# Fitting a helical minibinder to a split barrel

The binder covers a stretch of β-strands and neighbouring loops, where hydrophobic side chains lie among charged ones, on a general stress protein FMN-binding split barrel domain-containing protein from Bacteroidota. It has 68 residues and meets this surface with two helices.

Target sequence: MNTQTAQETQAQILKNKILELQSALFFSESSSIVKLPTHVISEVEIDEEEQIWFVIPKPVQHIDAFDKEIPAKLDFFRKGMDFFVKVTGTAYIIADREEIDYHPTLSAEMKERMKGERVIAMKVRMQDMELVDNSPKPTRNWFQASRSQLSSWFF

Starting binder: QDEYEERLREIAEYADTLLDVTARRLRRHGDSPEAKKEMFDLVTDAMADLVRALLELEEEERRRRRRQ

Folding the sequences together gives this model.
Amino acid sequence: MNTQTAQETQAQILKNKILELQSALFFSESSSIVKLPTHVISEVEIDEEEQIWFVIPKPVQHIDAFDKEIPAKLDFFRKGMDFFVKVTGTAYIIADREEIDYHPTLSAEMKERMKGERVIAMKVRMQDMELVDNSPKPTRNWFQASRSQLSSWFF
Amino acid sequence: QDEYEERLREIAEYADTLLDVTARRLRRHGDSPEAKKEMFDLVTDAMADLVRALLELEEEERRRRRRQ
């Protein structure tokens, strides 16, 4: 007998919604060290560790904080859909090519995209997801992470 | 310039999506006062995100023009 918690099922539904939308408005929070440009990204993949993988255009300013945790927000949308998904989490710039090359579940297409000369490869570890659709209340899923740190800069 | 226009167009698609979702939600009947407040809060937050994206795009374009 298999029993799946309501939270696990809800998380999978929300991840499937993200994959249906694909397009997102990407934000990072300013710090004294790292600010990434706000940009619309067009294609994402999600791994089994609740990480969203994508690329952004290389910024004009120098970035030298590859190991830093960067608070991030992704607002997923698609023209014509009657829902959108808001994600908050921690962004990481991927400096280690082997992390990309040997990733067990990323598609070959994403791996090639991440190797582009004019992009920066990124992952975001999801900490909170909120689906806004035609239901009376938004559907929300909160993952393991320090909630207080994210709340202090987004809210 | 073509990059500026493309990024602006992409942000406009976010605005279109936000408007569509909001309009569909406003046509709903029977929502409790609590549900209406949650919808208003979500729309307000999304509008703030839209404004932030536009302001950052304009600041980046202003910096680019100074370098030329």
């Amino acid at each position: 007998m298999n029993t799946q918690t309501a939270q696990e099922t809800q998380a999978q539904i929300l991840k499937n919604k993200i994959l249906e939308l694909q397009s997102a408005l990407f934000f990072s929070e300013s710090s004294s060290i790292v600010k990434l440009p706000t940009h619309v990204i067009s294609e994402v993949e999600i791994d089994e560790e609740e990480q969203i993988w994508f690329v952004i255009p290389k910024p004009v300013q120098h970035i030298d904080a590859f190991d830093k945790e960067i608070p991030a927000k992704l607002d997923f949308f698609r023209k014509g859909m009657d829902f959108f998904v808001k994600v908050t989490g921690t962004a990481y710039i991927i400096a280690d090519r082997e992390e990309i090359d040997y990733h067990p579940t990323l598609s070959a297409e994403m791996k090639e995209r991440m190797k582009g000369e004019r992009v920066i490869a990124m992952k975001v570890r999801m900490q909170d997801m909120e689906l806004v659709d035609n239901s009376p209340k938004p559907t929300r899923n909160w993952f393991q992470a320090s909630r207080s740190q994210l709340s202090s800069w987004f809210f | 310039q073509d990059e500026y226009e493309e990024r602006l167009r992409e942000i406009a698609e976010y605005a279109d999506t936000l408007l569509d979702v909001t309009a569909r939600r406003l046509r709903r009947h029977g929502d409790s006062p609590e549900a209406k407040k949650e919808m208003f809060d979500l729309v307000t937050d999304a509008m703030a995100d839209l404004v932030r994206a536009l302001l950052e795009l304009e600041e980046e374009e202003r910096r680019r023009r100074r370098r030329q």

All structures and binding outcomes here are computational estimates, and none has been measured. Each variant is made from, and compared with, the best design so far, called the template. Replacements are always in the binder.

## Variant 1: R24M + R52P

What happens when an arginine in each helix is replaced?

Prediction: Computed binding goes down. M24 rests against target D82 as R24 did. P52, however, loses the arginine's packing on target F27, its hydrogen bond to the S28 backbone and its salt bridge with E29. Proline also tends to disrupt helices, making it the likelier culprit, though the replacements are not separated.

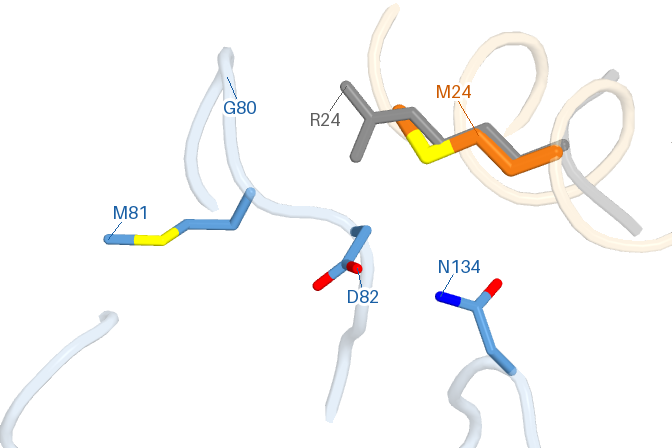
R24M near target G80, M81, D82 and N134, with the old side chain gray, the new one orange and target residues blue. Dashes in these pictures mark polar contacts in a single prediction; the discussion ignores those that don't recur across predictions.

## Variant 2: Y14H + E56L

How does the binder fare with histidine in helix 1 and leucine in helix 2?

Prediction: It is a far poorer predicted binder, with no reliable placement on the target. In the template, Y14 lies against target L25 and F77 and hydrogen-bonds to D75, while E56 pairs with target K35 and hydrogen-bonds to T38. Histidine offers a smaller ring and leucine no polar group, so either could be responsible.

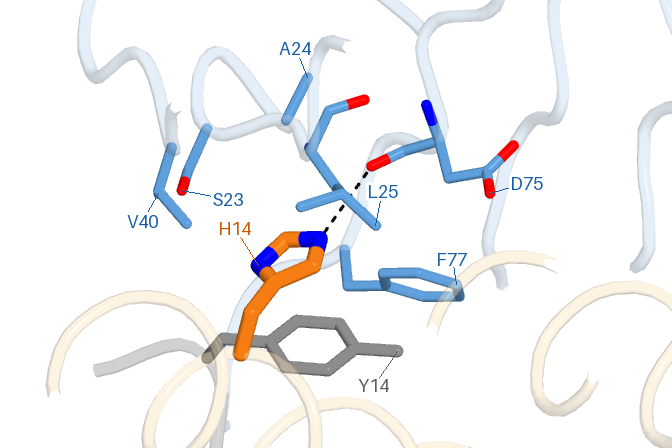
Y14H among target A24, L25, V40, D75 and F77.

## Variant 3: L18V

What does a shorter hydrophobic side chain do in the middle of helix 1?

Prediction: Computed binding goes up. L18 touches target F84, whereas V18 touches F77, and binder R25 gains contact with target V132. The smaller residue may let the helix settle more closely against these aromatic rings. L18V enters the template.

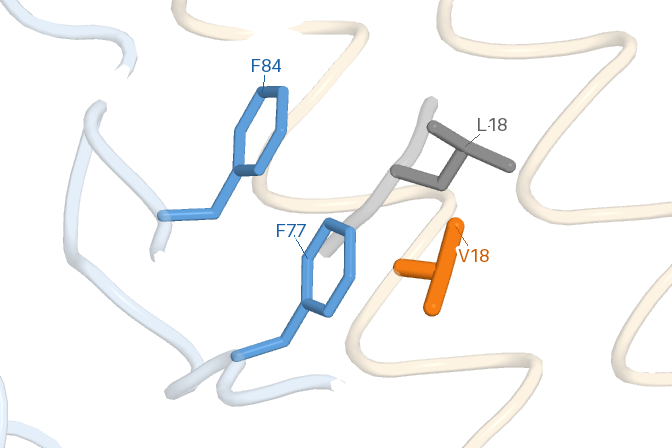
L18V beside target F77 and F84.

## Variant 4: I11V

What follows from trimming an isoleucine earlier in helix 1?

Prediction: Computed binding is essentially unchanged. I11 only grazes target V40, and V11 grazes V40 and L25, so the missing carbon probably contributes little. The template keeps I11.

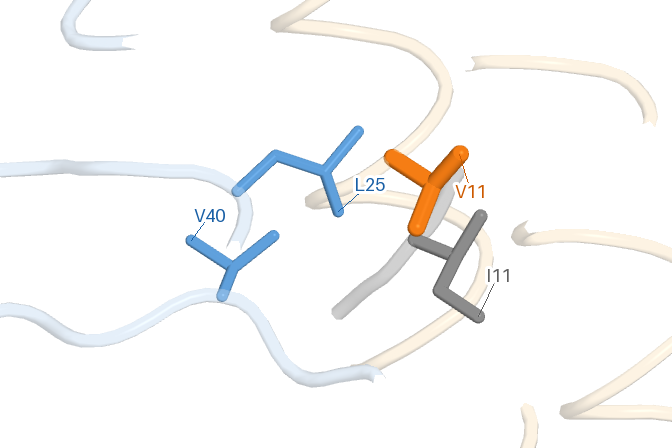
I11V near target L25 and V40.

## Variant 5: R7E + R28L

What comes of replacing arginines at opposite ends of helix 1?

Prediction: The variant is a poorer predicted binder, and it adopts a different pose. R7 touches target H39 and hydrogen-bonds to the T38 backbone; R28 forms a salt bridge with target D82 and a hydrogen bond with N134. Neither new residue holds a steady contact. The arginines may help position the helix, but their shares are unresolved.

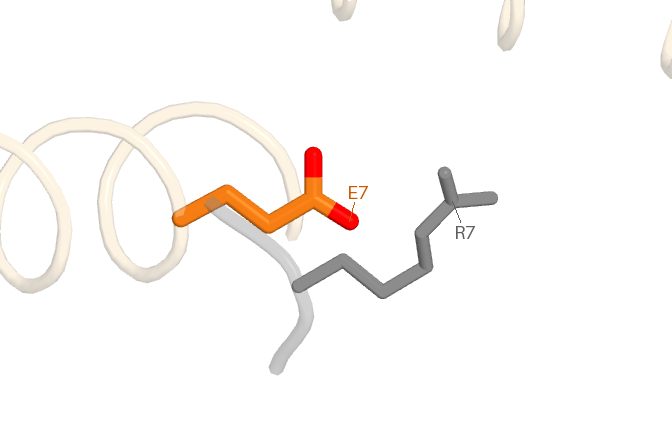
R7E, with no target residue near enough to be drawn.

## Variant 6: Y14Q

How does glutamine compare with tyrosine at position 14?

Prediction: Computed binding goes down sharply, and the model finds no dependable pose. Y14 in this template contacts target A24, L25, V40 and F77 and hydrogen-bonds to the backbones of L25 and D75. Glutamine can form hydrogen bonds but lacks the broad ring. Together with variant 2, this suggests that the site needs tyrosine's combination of bulk and reach.

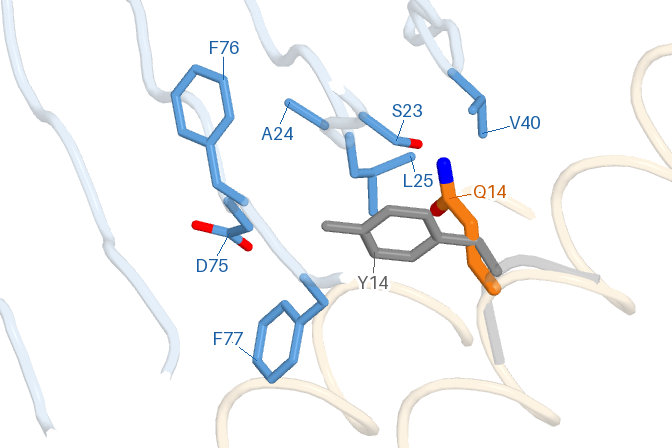
Y14Q among target A24, L25, V40, D75 and F77.

## Variant 7: D49N

What happens when an aspartate in helix 2 becomes its neutral amide?

Prediction: This is a better predicted binder. D49 forms salt bridges with target K73 and K86 but also sits near the negatively charged D75. N49 gives up those bridges, keeps contact with target F27 and adds L25; binder L42 and L50 also reach target F77 and L25, respectively. Easing repulsion beside a hydrophobic patch plausibly outweighs the lost charge pairs. D49N is carried forward.

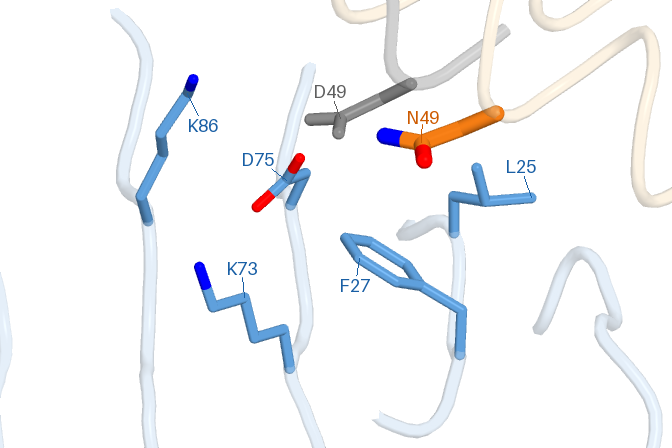
D49N with target L25, F27, K73, D75 and K86.

## Variant 8: R52H

What is the effect of histidine at position 52 in helix 2?

Prediction: A large drop in computed binding follows. R52 hydrogen-bonds to the backbone of target S28, whereas H52 has no lasting partner, and binder L50 loses target L25. Arginine's long reach probably matters, since proline also fails to engage the target from here.

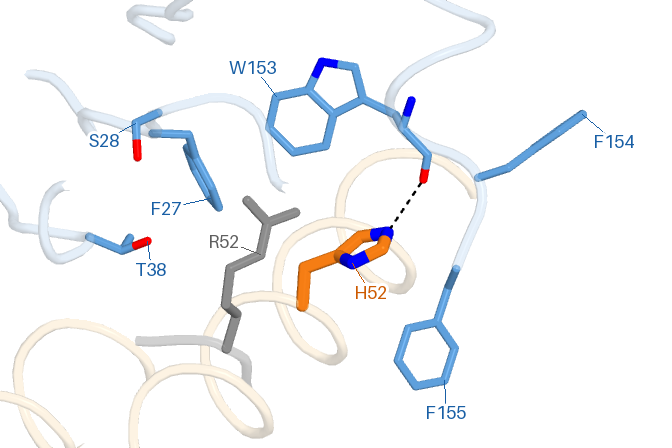
R52H near target F27, S28 and T38.

## Variant 9: E10D + R25Y

How does helix 1 respond to a shorter acid and an added aromatic ring?

Prediction: Computed binding goes down, and the pose shifts. D10 touches target V40 just as E10 does. R25 lies against target D82 and F84 and hydrogen-bonds to the D82 and D133 backbones, while Y25 engages P136 instead. That larger rearrangement points toward R25Y, without isolating it.

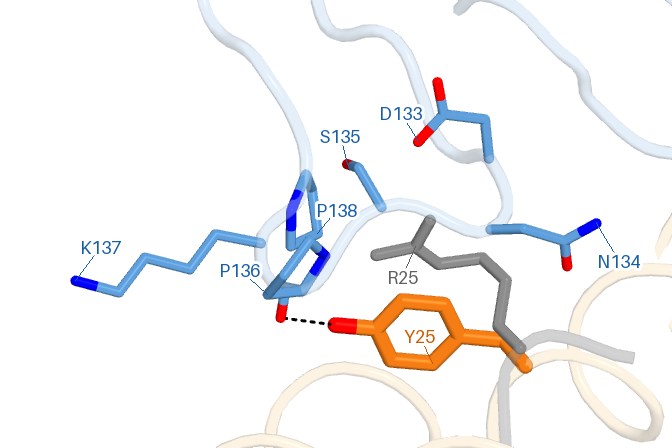
R25Y beside the target loop from D133 to P138.

## Variant 10: R64M

What does methionine do near the end of helix 2?

Prediction: There is no appreciable change in computed binding. Both side chains rest on target V60, a contact that apparently needs no positive charge. R64 stays.

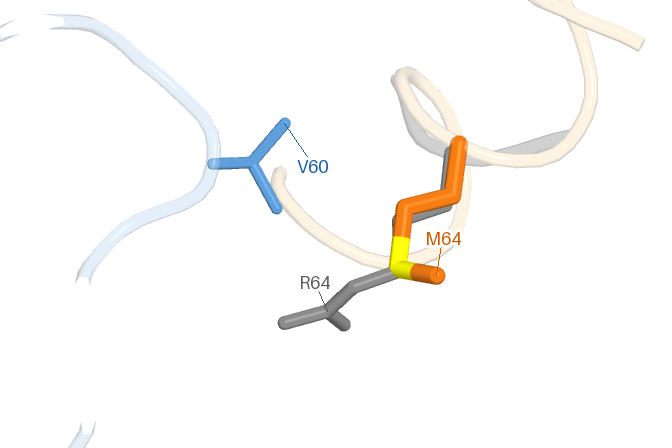
R64M next to target V60.

## Variant 11: E56Q

What happens when a glutamate in helix 2 becomes its neutral amide?

Prediction: The result is a much poorer predicted binder. E56 hydrogen-bonds to both the side chain and backbone of target T38. Q56 keeps only the backbone bond, although it packs against P37 and T38. A carboxylate may suit these hydrogen-bond donors better, and target K35, its partner in the starting design, may also favor a negative charge.

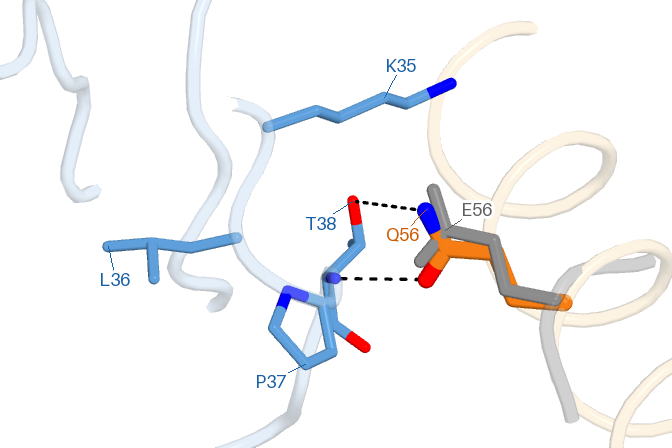
E56Q with target K35, L36, P37 and T38.

## Variant 12: R24Q + N49H

How do glutamine in helix 1 and histidine in helix 2 fare together?

Prediction: Computed binding goes down steeply, leaving no trustworthy pose to inspect. In the template, R24 touches target G80 and N49 sits against L25 and F27. Histidine might crowd that patch, but the loss cannot be assigned to either replacement.

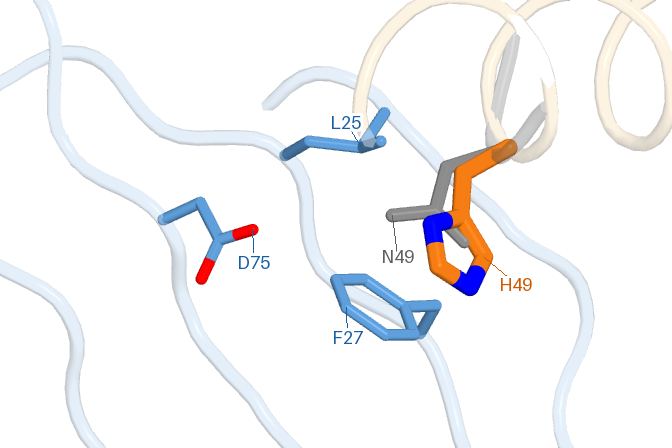
N49H near target L25, F27 and D75.

## Variant 13: L42R

What follows when a leucine in helix 2 gives way to arginine?

Prediction: This variant is a far poorer predicted binder. L42 packs against target F77 and F84. R42 instead touches V132 and forms a salt bridge with E130, and the pose shifts. The new charge pair seems a poor exchange for hydrophobic cover over the aromatic rings.

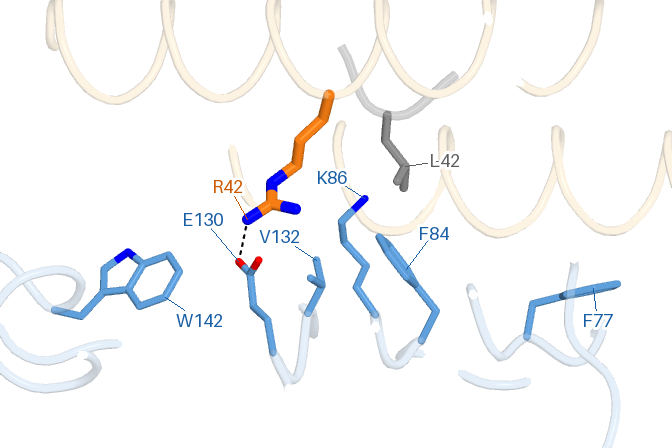
L42R among target F77, F84, K86, E130 and V132.

## Variant 14: E10A + H29N

What do smaller side chains toward either end of helix 1 bring?

Prediction: Computed binding goes up, with a shift in pose. A10 keeps the contact with target V40. H29 only brushes target D133 and N134, whereas N29 hydrogen-bonds to the S135 backbone and rests on P136. Binder E13 also gains target F77 and K79. A better grip on the loop around S135 is a plausible cause, though neither replacement is tested alone. Both join the template.

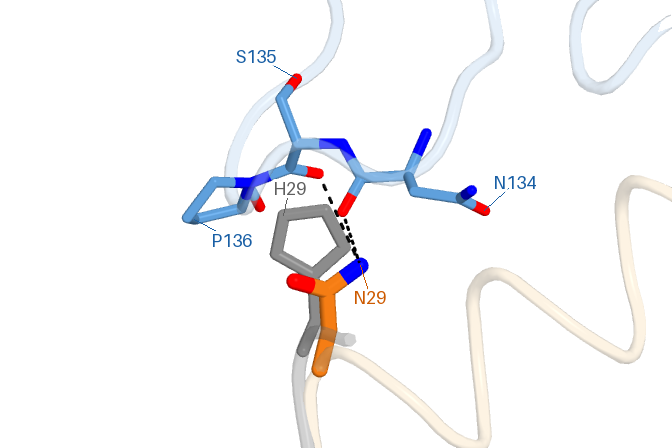
H29N beside target N134, S135 and P136.

## Variant 15: E56K

What does reversing the charge at position 56 do?

Prediction: It gives a poorer predicted binder. K56 touches target T38 but loses glutamate's hydrogen bonds to it. It bonds to the target S28 backbone instead, while binder R52 loses that bond. This fits a preference for an acid, although charge alone cannot explain why glutamine costs its template more.

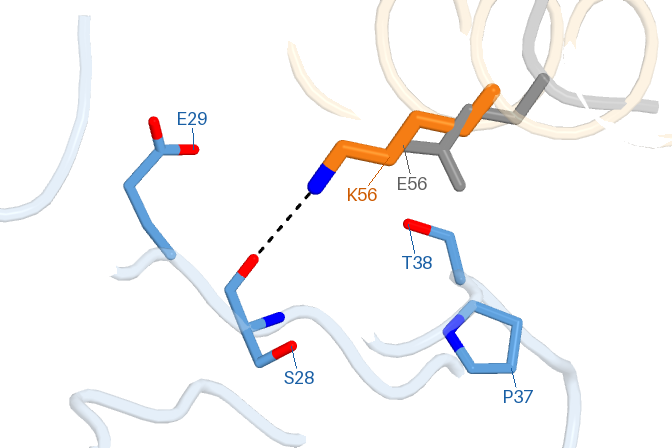
E56K with target S28, E29, P37 and T38.

## Variant 16: D45E + E56D

What happens when one acid in helix 2 lengthens and another shortens?

Prediction: Computed binding stays about level. D56 preserves the hydrogen bonds to target T38, suggesting that the carboxylate matters more than chain length. E45 keeps the salt bridge with target K86 and adds K73, but remains near the like-charged D75. Neither replacement is retained.

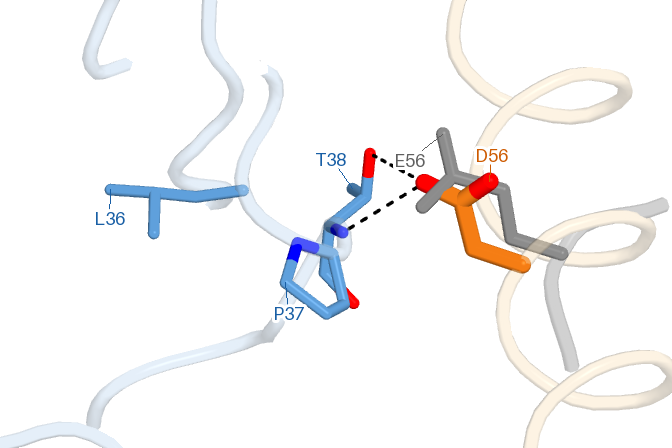
E56D beside target L36, P37 and T38.

## Variant 17: D45E

How does the longer acid at position 45 behave alone?

Prediction: The variant is neither a better nor a poorer predicted binder. Both acids pair with target K86 and lie near D75. This also makes it unlikely that D45E masks a substantial effect of E56D in variant 16. The template keeps D45.

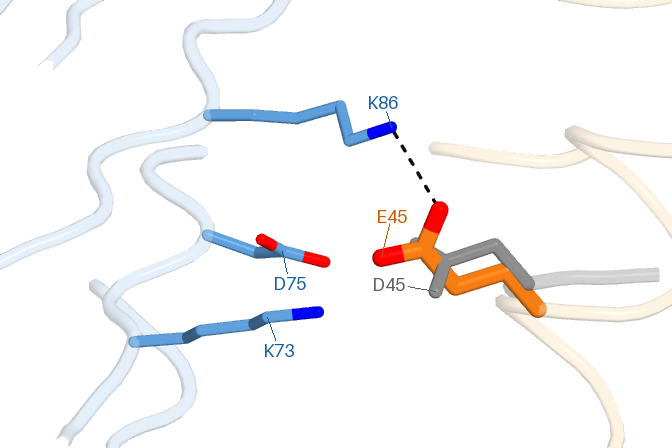
D45E near target K73, D75 and K86.

## Variant 18: T17V + R63E

What comes of removing a hydroxyl in helix 1 and reversing a charge late in helix 2?

Prediction: Computed binding goes down. V17 touches target F77 as T17 does, while E63 loses the arginine's contact with target Q61. Elsewhere, binder N29 loses its bond to the target S135 backbone, and binder R28 gains one to the N134 backbone. These contacts do not reveal which replacement is responsible.

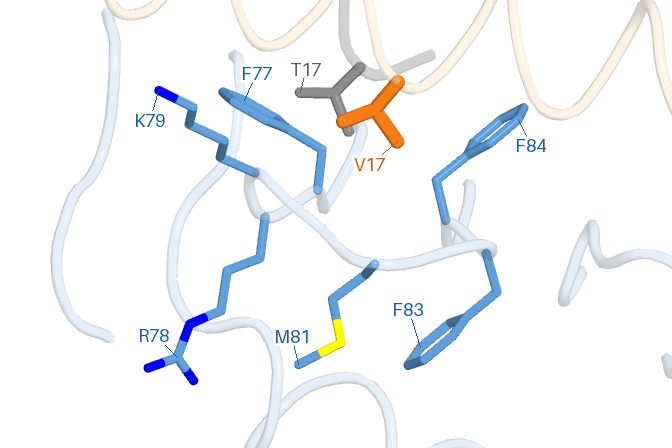
T17V near target F77, R78, K79, F83 and F84.

## Variant 19: R63E

What does the charge reversal at position 63 do by itself?

Prediction: Computed binding holds roughly steady despite the lost contact with target Q61, and R63 stays. This implicates T17V in the previous decline, alone or in combination. Why threonine would be preferred is unclear, since both residues touch target F77.

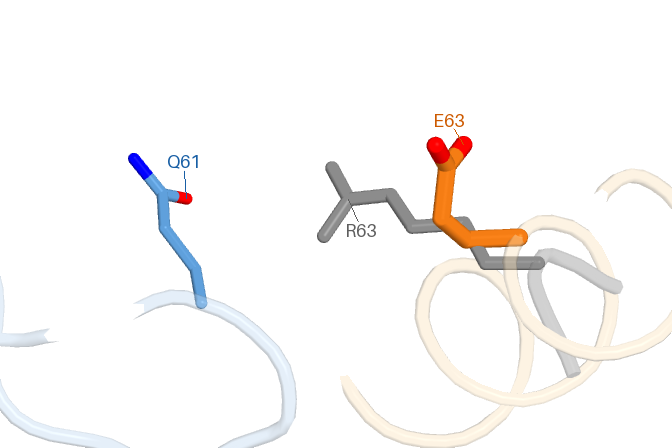
R63E near target Q61.

## The resulting design

The best design is variant 14, carrying E10A + L18V + H29N + D49N. It is a far better predicted binder than the start, with a confidently modelled interface.

Final binder: QDEYEERLRAIAEYADTVLDVTARRLRRNGDSPEAKKEMFDLVTDAMANLVRALLELEEEERRRRRRQ

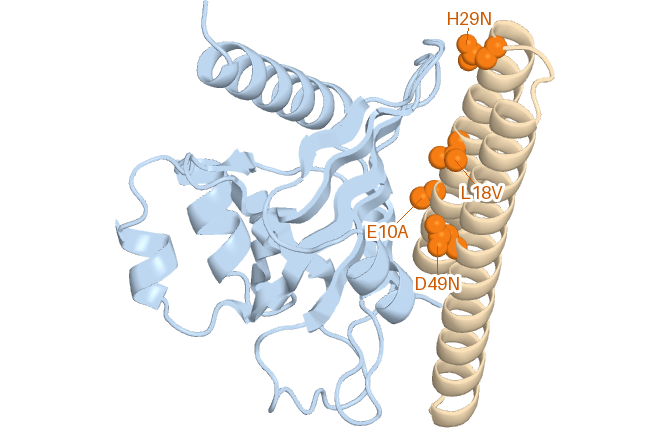
The whole final complex, with the target pale blue, the binder pale orange and side chains that differ from the start as orange spheres.

## What this target wants from a binder

The predictions favor close packing over target L25, F27, F77 and F84. Binder Y14 is central, covering target L25 and F77 while hydrogen-bonding to D75. Valine is preferred to leucine at binder position 18, and leucine to arginine at 42; in the final pose, these residues touch target F84 and V132, respectively. At binder position 49, the preference is for a small neutral amide, which ends up hydrogen-bonded to target D75.

Around this patch, the models favor polar anchors: binder R52 reaching the target S28 backbone, and an acid at binder position 56 holding target T38. Evidence from paired replacements also supports binder R25 and N29 along the target loop from D133 to P136, along with A10, T17 and keeping R7 and R28. Binder positions 11, 45, 63 and 64 tolerate the replacements tried.

The predictions argue against shrinking binder Y14, shortening R52, removing the acid at 56, or placing charge at 42 or 49. A salt bridge alone is a weak guide here: computed binding goes up when binder position 49 gives up charge pairs, and down when position 42 gains one.